# Side-chain changes in a nanobody modelled against flagellar protein FliT

The starting design was a 124-residue nanobody (VHH) that lay across a helical surface of the bacterial flagellar protein FliT. All structures and effects on binding described here were predicted by computation, and none was measured in a laboratory.

Target sequence: MERERQQQQLYALVKEMNEALDRKRWRRLPGLHQQVMRVFHDYAAWETDATALREVKDTLHAAFEVLIARRTQRAEELKARMDQHQQNQEGMLAYSMVNLISEKA

Starting design: QVQLVESGGGLVQPGGSLRLSCAASGFTFSKSTMNWVRQPPGKGLEWVSAIMRNGVFTLYADSVEGRFTIIRDNDKKMVYLQMTSLKTEDTAVYYCARVRASPGPDYGIRPVPEGQGTQVTVSS

In silico complex, binder last:
């Protein structure tokens, strides 16, 4: 029950990030990312079933790869009007998402 | 060598249905996230849907949510896209794709088509 609740919360947040990309609501992404990392950190701290933890980690990692790929295409569309600083920040955000999930192995 | 072979496309009227198939080989399919992407006439690739390795967690573009269903069969190494309520805007070449790191001017991960695709034409 608690395992299922936290897993569903994580996946719902990822779906909200996907919707934000479709609706060009870029300002929501940092907050949603922070929420995913916080809920995952809390879940990982108590989950003792290694198989369950790995499944959640793998699903989040794969889902973030999809979101990163979608954001990369969006960033390329905007590149003509963006300076190098903003482009670098988008790359740093993508790495941060992947690295934070990997650190809780 | 990785192979992704799409099939099941065709000509269909608006409101119709179609099921696309993708046969995969050359990689560990059961551990891969699979995607559908499409290329409408004269446009670039547009992401459509993704399915995680467990077959349960799925993501859809807003434009197809509620009309398309992505399904996978790990035993047969197949991905399907069940399309219903088709619109003329769905006309495109459809590809299945893996997410891979892609060399380019900016570092990134992209859905990369590897097959010939299958043509879907929605026309009166």

Residues are numbered sequentially along each chain, without an antibody numbering scheme.

The centre of the starting interface was largely nonpolar on the binder's side. Binder F57 sat among target Y11, V14, K15, T59 and A63, and binder L59 rested against target K15, N18 and V66. Nearby, binder M52 covered target A62 and A63, while binder W47 and A50 converged on target V66. Polar contacts surrounded this core, including salt bridges from binder R53, D62 and R110 to target D58, R23 and E76, respectively.

## 1. L to W at position 59

Changing binder L to W at position 59 gave a mutant that scored far below the starting design. The leucine had fitted against target K15, N18 and V66, whereas with tryptophan the nanobody could not be placed reliably. The indole ring was probably too large for this space between helices, and leucine was retained.

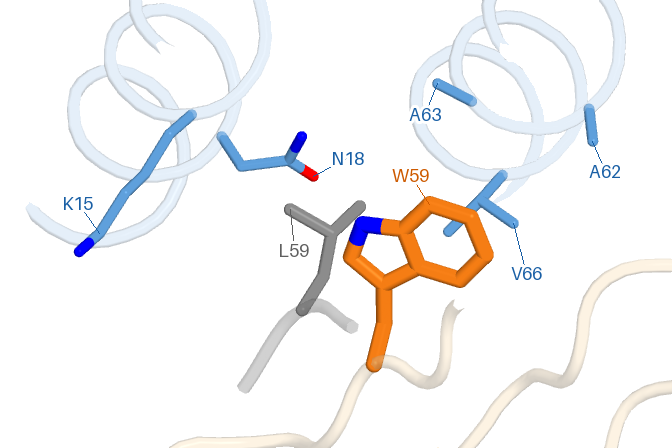
L to W at binder position 59, with the old side chain in gray, the new one in orange and target K15, N18, A62, A63 and V66 in blue. Each close-up shows one of several predicted models, with close polar atoms joined by dashes; the description keeps to bonds found in a majority of the models.

## 2. I to S at position 109

The mutant with I to S at position 109 scored about level with the starting design. Isoleucine had only grazed target E65, I68, A69 and T72, and serine kept just a faint contact with A69. There appeared to be little packing to lose here at this stage, and the change was not kept.

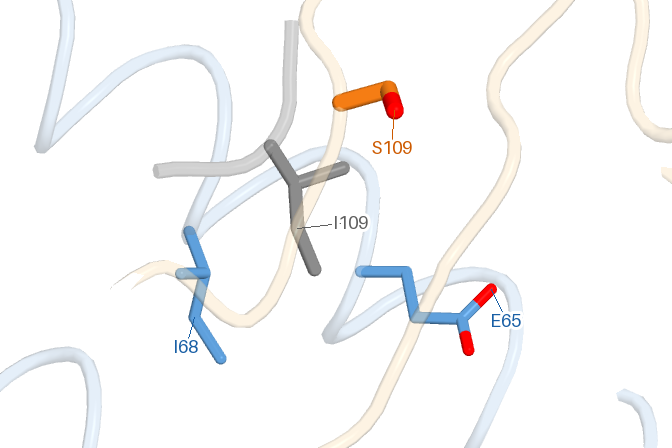
I to S at binder position 109, beside target E65 and I68.

## 3. M to I at position 52

A change of M to I at position 52 made no appreciable difference relative to the starting design. Methionine had lain against target A62 and A63, while isoleucine met target T59 and A62. One medium-sized hydrophobic side chain seemed able to stand in for another over these small residues, but with nothing gained, methionine stayed.

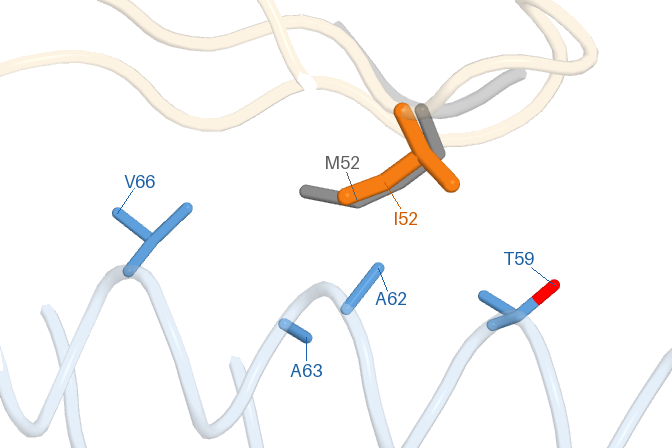
M to I at binder position 52, with target T59, A62, A63 and V66.

## 4. F to N at position 57 and L to Q at position 59

Together, F to N at position 57 and L to Q at position 59 scored far below the starting design. The original pair had covered a patch that included target Y11, V14, A63 and V66, and no dependable binding arrangement was predicted without them. Amides favor water or hydrogen-bond partners and were probably poor cover for that surface. Neither change was kept, and their separate effects could not be told apart.

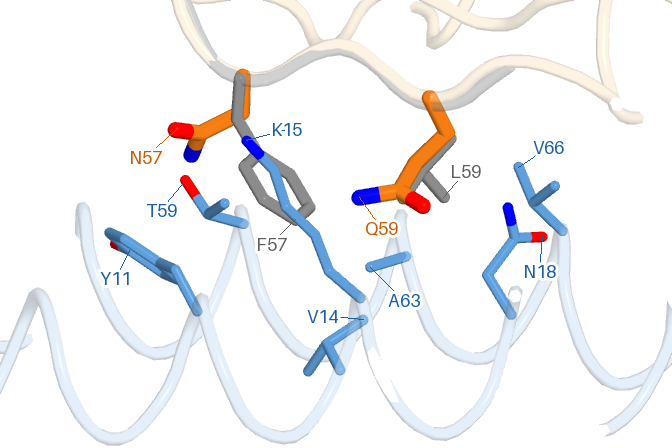
F to N at binder position 57 and L to Q at position 59, laid onto the earlier design's pose, with target Y11, V14, K15, N18, T59, A63 and V66.

## 5. M to S at position 52

With M to S at position 52, the nanobody scored far below the starting design. Methionine had shielded target A62 and A63, and the serine mutant had no well-defined position on the target. Since isoleucine had been tolerated, the likely requirement was enough nonpolar bulk to reach the helix, which a short, polar serine lacks.

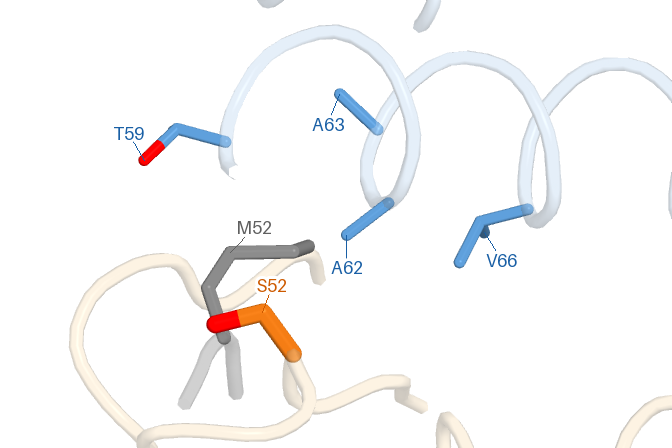
M to S at binder position 52, near target T59, A62, A63 and V66.

## 6. T to Y at position 58

The change of T to Y at position 58 scored below the starting design and was dropped. Both threonine and tyrosine made only glancing contact with target K15, so the contacts did not explain the decline.

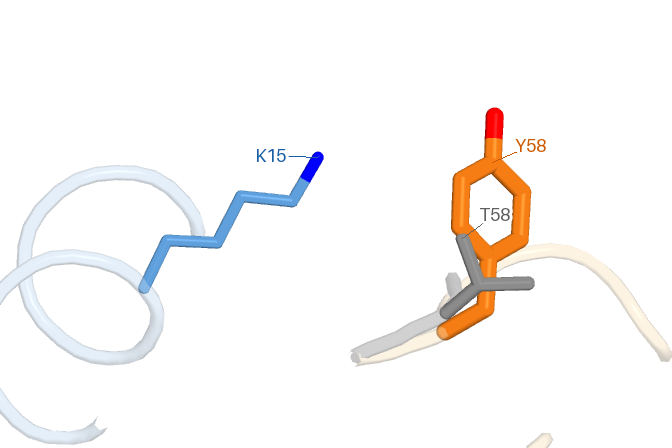
T to Y at binder position 58, with target K15.

## 7. M to L at position 52

The mutant carrying M to L at position 52 scored on a par with the starting design. Like isoleucine, leucine lay against target T59 and A62 in place of A62 and A63, and binder I109 also gained contact with target E65. This supported the idea that position 52 accepted various hydrophobic side chains of moderate size. The starting design remained the best design so far.

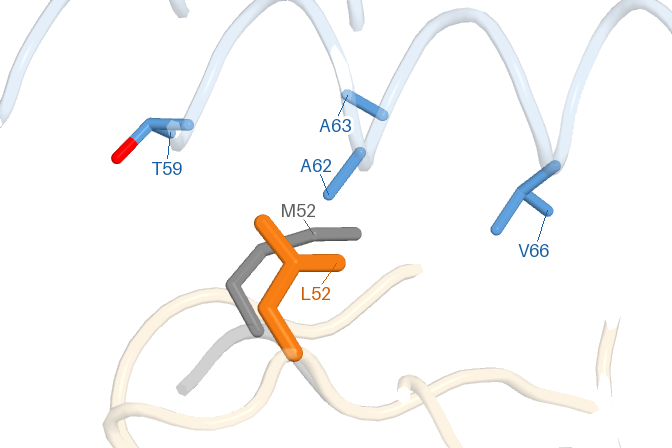
M to L at binder position 52, alongside target T59, A62, A63 and V66.

## 8. L to E at position 59 and I to F at position 109

Combining L to E at position 59 with I to F at position 109 produced a mutant that scored far below the starting design. Binder L59 had been seated against target K15, N18 and V66, whereas binder I109 had been peripheral. The mutant's placement was too uncertain to assign new contacts. Burying a carboxylate beside target V66 was a plausible cost, although the phenylalanine could also have contributed, and both changes were discarded.

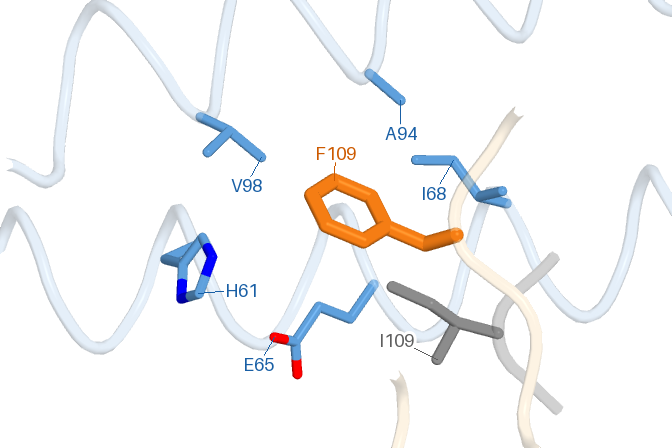
I to F at binder position 109, with target H61, E65, I68, A94 and V98.

## 9. F to R at position 57

On its own, F to R at position 57 scored far below the starting design. The phenyl ring had bridged target Y11, V14 and K15 on one helix and T59 and A63 on another, and arginine yielded no convincing complex. Arginine is large but also flexible and charged, so size alone seemed insufficient here. Its charge may also have been unwelcome beside target K15.

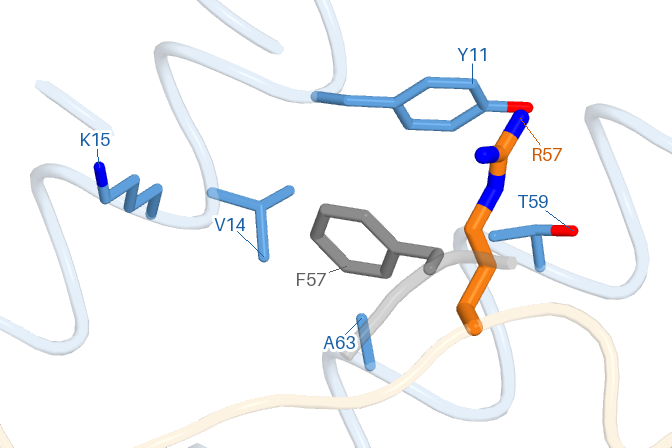
F to R at binder position 57, among target Y11, V14, K15, T59 and A63.

## 10. R to N at position 53

Changing R to N at position 53 left the design scoring about the same as the start. Arginine had formed a salt bridge with target D58, while asparagine made no persistent contact with the target. The bridge apparently added little, as is common when water competes for charges at the rim of an interface. The change was not carried forward.

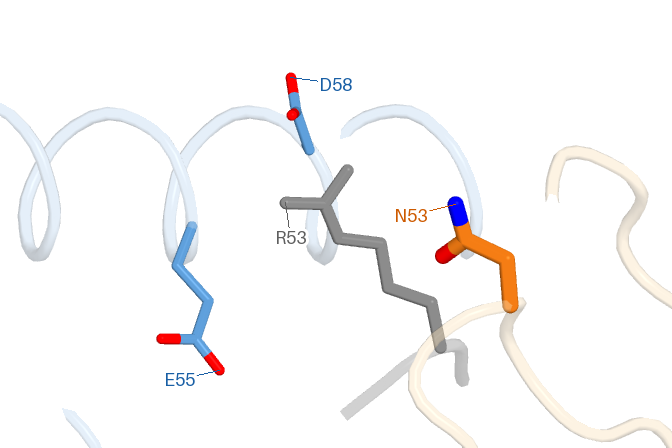
R to N at binder position 53, with target E55 and D58.

## 11. F to D at position 57 and D to Y at position 106

A mutant with both F to D at position 57 and D to Y at position 106 scored far below the starting design. Binder F57 had been central to the interface, binder D106 had merely brushed target T72 and E76, and the new complex could not be modelled with confidence. Harm from a charge at position 57 would agree with the arginine result, but neither change was tested alone. Both were set aside.

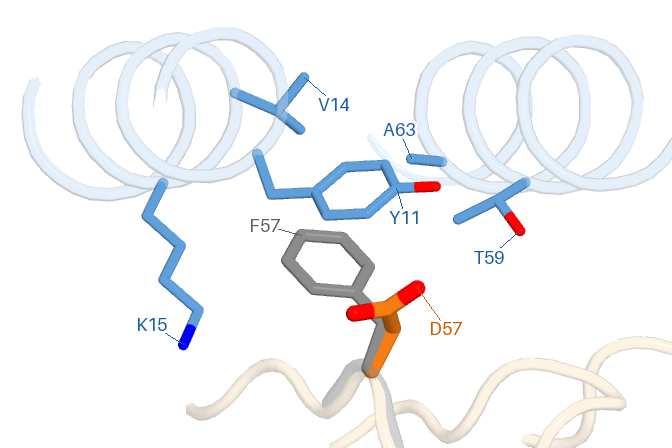
F to D at binder position 57, laid onto the earlier design's pose, with target Y11, V14, K15, T59 and A63.

## 12. T to Q at position 58

After a change of T to Q at position 58, the mutant scored roughly even with the starting design. Glutamine, like threonine, only skimmed target K15, and a new hydrogen bond from binder N54 to target T59 brought no evident benefit. The contacts did not show why glutamine was tolerated when tyrosine was not. Threonine was retained.

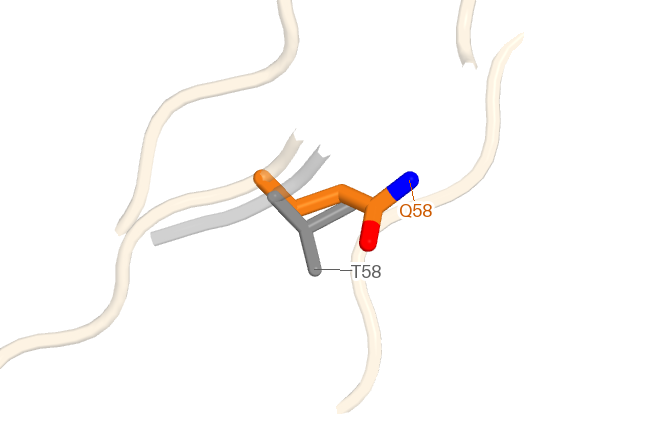
T to Q at binder position 58, with no target residue close enough to be drawn.

## 13. G to K at position 108

The mutant with G to K at position 108 scored above the starting design and became the best design so far. Glycine had made no lasting contact, whereas lysine lay against target T72. Binder V99 also gained packing against target V66, as did binder I109 against target A69. The long side chain probably extended the contact surface, and replacing a flexible glycine may have steadied the surrounding loop.

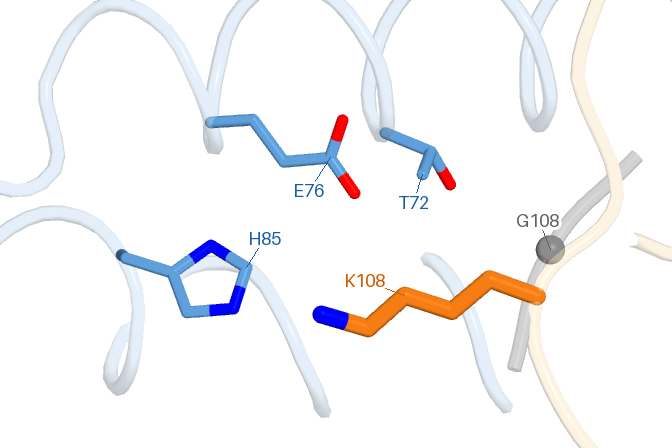
G to K at binder position 108, with target T72, E76 and H85.

## 14. F to I at position 57

Made in the design carrying K108, F to I at position 57 scored far below that design. Isoleucine still reached target Y11, V14 and T59 but lost K15 and A63, and a new contact between binder V56 and target Y11 did not compensate. Hydrophobicity alone therefore seemed insufficient, and a broad, flat ring was probably needed to span the site. The change was rejected.

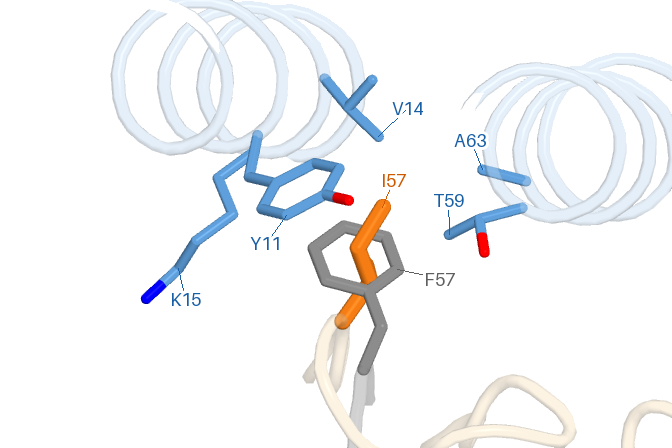
F to I at binder position 57, near target Y11, V14, K15, T59 and A63.

## 15. M to W at position 52 and I to V at position 109

The pairing of M to W at position 52 with I to V at position 109 scored far below the best design so far. Tryptophan met target T59 and A62, where methionine had met A62 and A63. Binder I109 had by now settled against target E65, I68 and A69, but valine made only light contacts in that region. Binder F57 also lost target A63, and binder V99 lost target V66 and A69.

The bulky indole may have propped the surfaces apart, or the shorter valine may have loosened its loop. The two effects could not be separated, and neither change was kept.

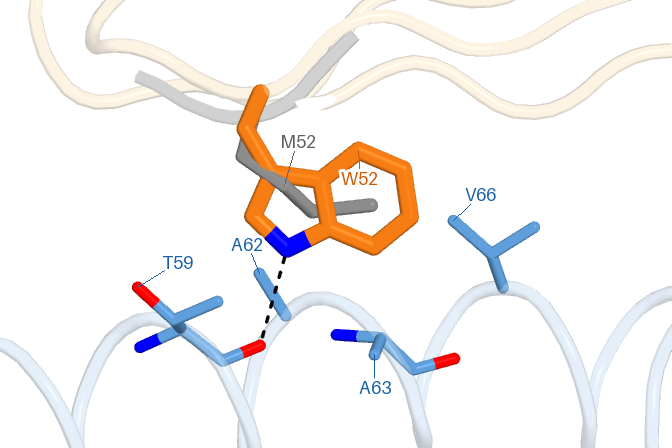
M to W at binder position 52, with target T59, A62, A63 and V66.

## 16. F to W at position 57

With F to W at position 57, the mutant scored above the best design so far, and the change was carried forward alongside K108. Tryptophan kept the phenylalanine's contacts with target Y11, T59 and A63 and exchanged V14 and K15 for L10 and L60. Binder V56 and T58 gained backbone hydrogen bonds to target Y11, and binder M52 reached target T59, although binder V99 lost target V66.

The larger ring appeared to reach further into the nonpolar groove between the helices. The same residue had fared poorly at binder position 59, suggesting that added bulk helped only where the target had room for it.

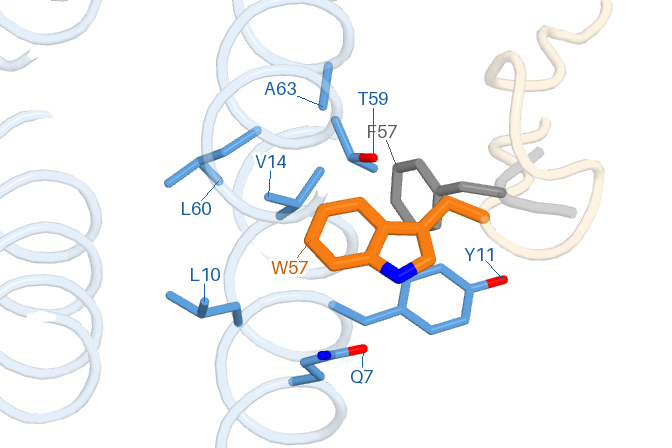
F to W at binder position 57, among target Q7, L10, Y11, V14, T59, L60 and A63.

## 17. R to H at position 53 and P to I at position 111

Introduced together, R to H at position 53 and P to I at position 111 scored above the best design so far, and both were kept. Arginine had been forming salt bridges with target E55 and D58, whereas histidine hydrogen-bonded to E55 and rested against D58 and T59. Isoleucine preserved the proline's contact with target A69 and added V66. Binder W57 also picked up target V14. Both changes plausibly improved the fit, but neither could be credited individually.

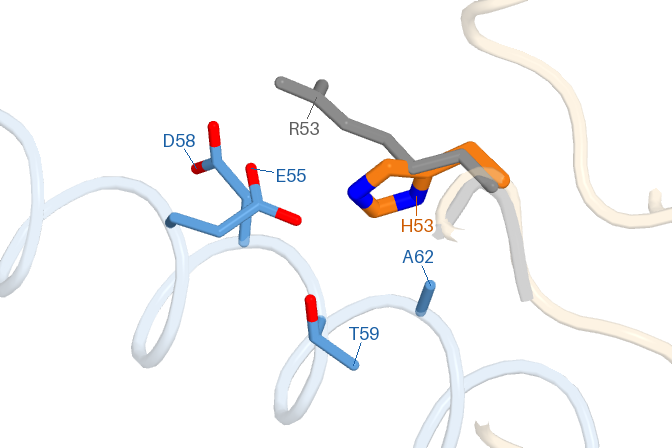
R to H at binder position 53, with target E55, D58, T59 and A62.

## The final design and what FliT favored

The best design overall was mutant 17, which scored far above the start and had a confidently predicted interface. It carried R to H at position 53, F to W at position 57, G to K at position 108 and P to I at position 111.

Final design: QVQLVESGGGLVQPGGSLRLSCAASGFTFSKSTMNWVRQPPGKGLEWVSAIMHNGVWTLYADSVEGRFTIIRDNDKKMVYLQMTSLKTEDTAVYYCARVRASPGPDYKIRIVPEGQGTQVTVSS

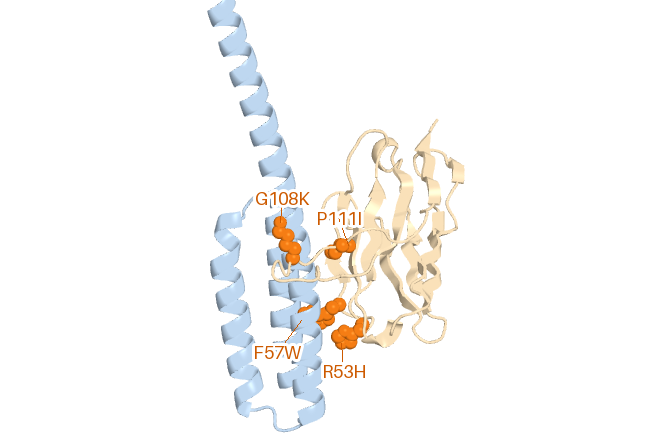
The whole final complex, with the target in pale blue, the binder in pale orange and the side chains that differ from the start as orange spheres.

The predictions favored a nonpolar core with each side chain sized to its site. Binder position 57 called for a large aromatic residue, preferably tryptophan, against target L10, Y11, V14, T59, L60 and A63. Binder position 59 did best with leucine, and position 52 accepted methionine, isoleucine or leucine. Binder W47 and A50, which were never varied, joined I111 around target V66.

At the rim, the favored design placed binder H53 against target E55, D58 and T59, and positively charged binder K108 and R110 in salt bridges with target E76. It also retained the bridge from binder D62 to target R23. A salt bridge from binder position 53 appeared dispensable, and neither replacement at position 58 improved on threonine.

The predictions disfavored arginine or isoleucine at binder position 57, serine at 52, tryptophan at 59 and, less severely, tyrosine at 58. Amide or acidic residues at 57 and 59 and tryptophan at 52 also looked best avoided, although that evidence came only from paired changes. Overall, predicted binding improved when contacts were extended while the close, hydrophobic fit across the FliT helices was preserved.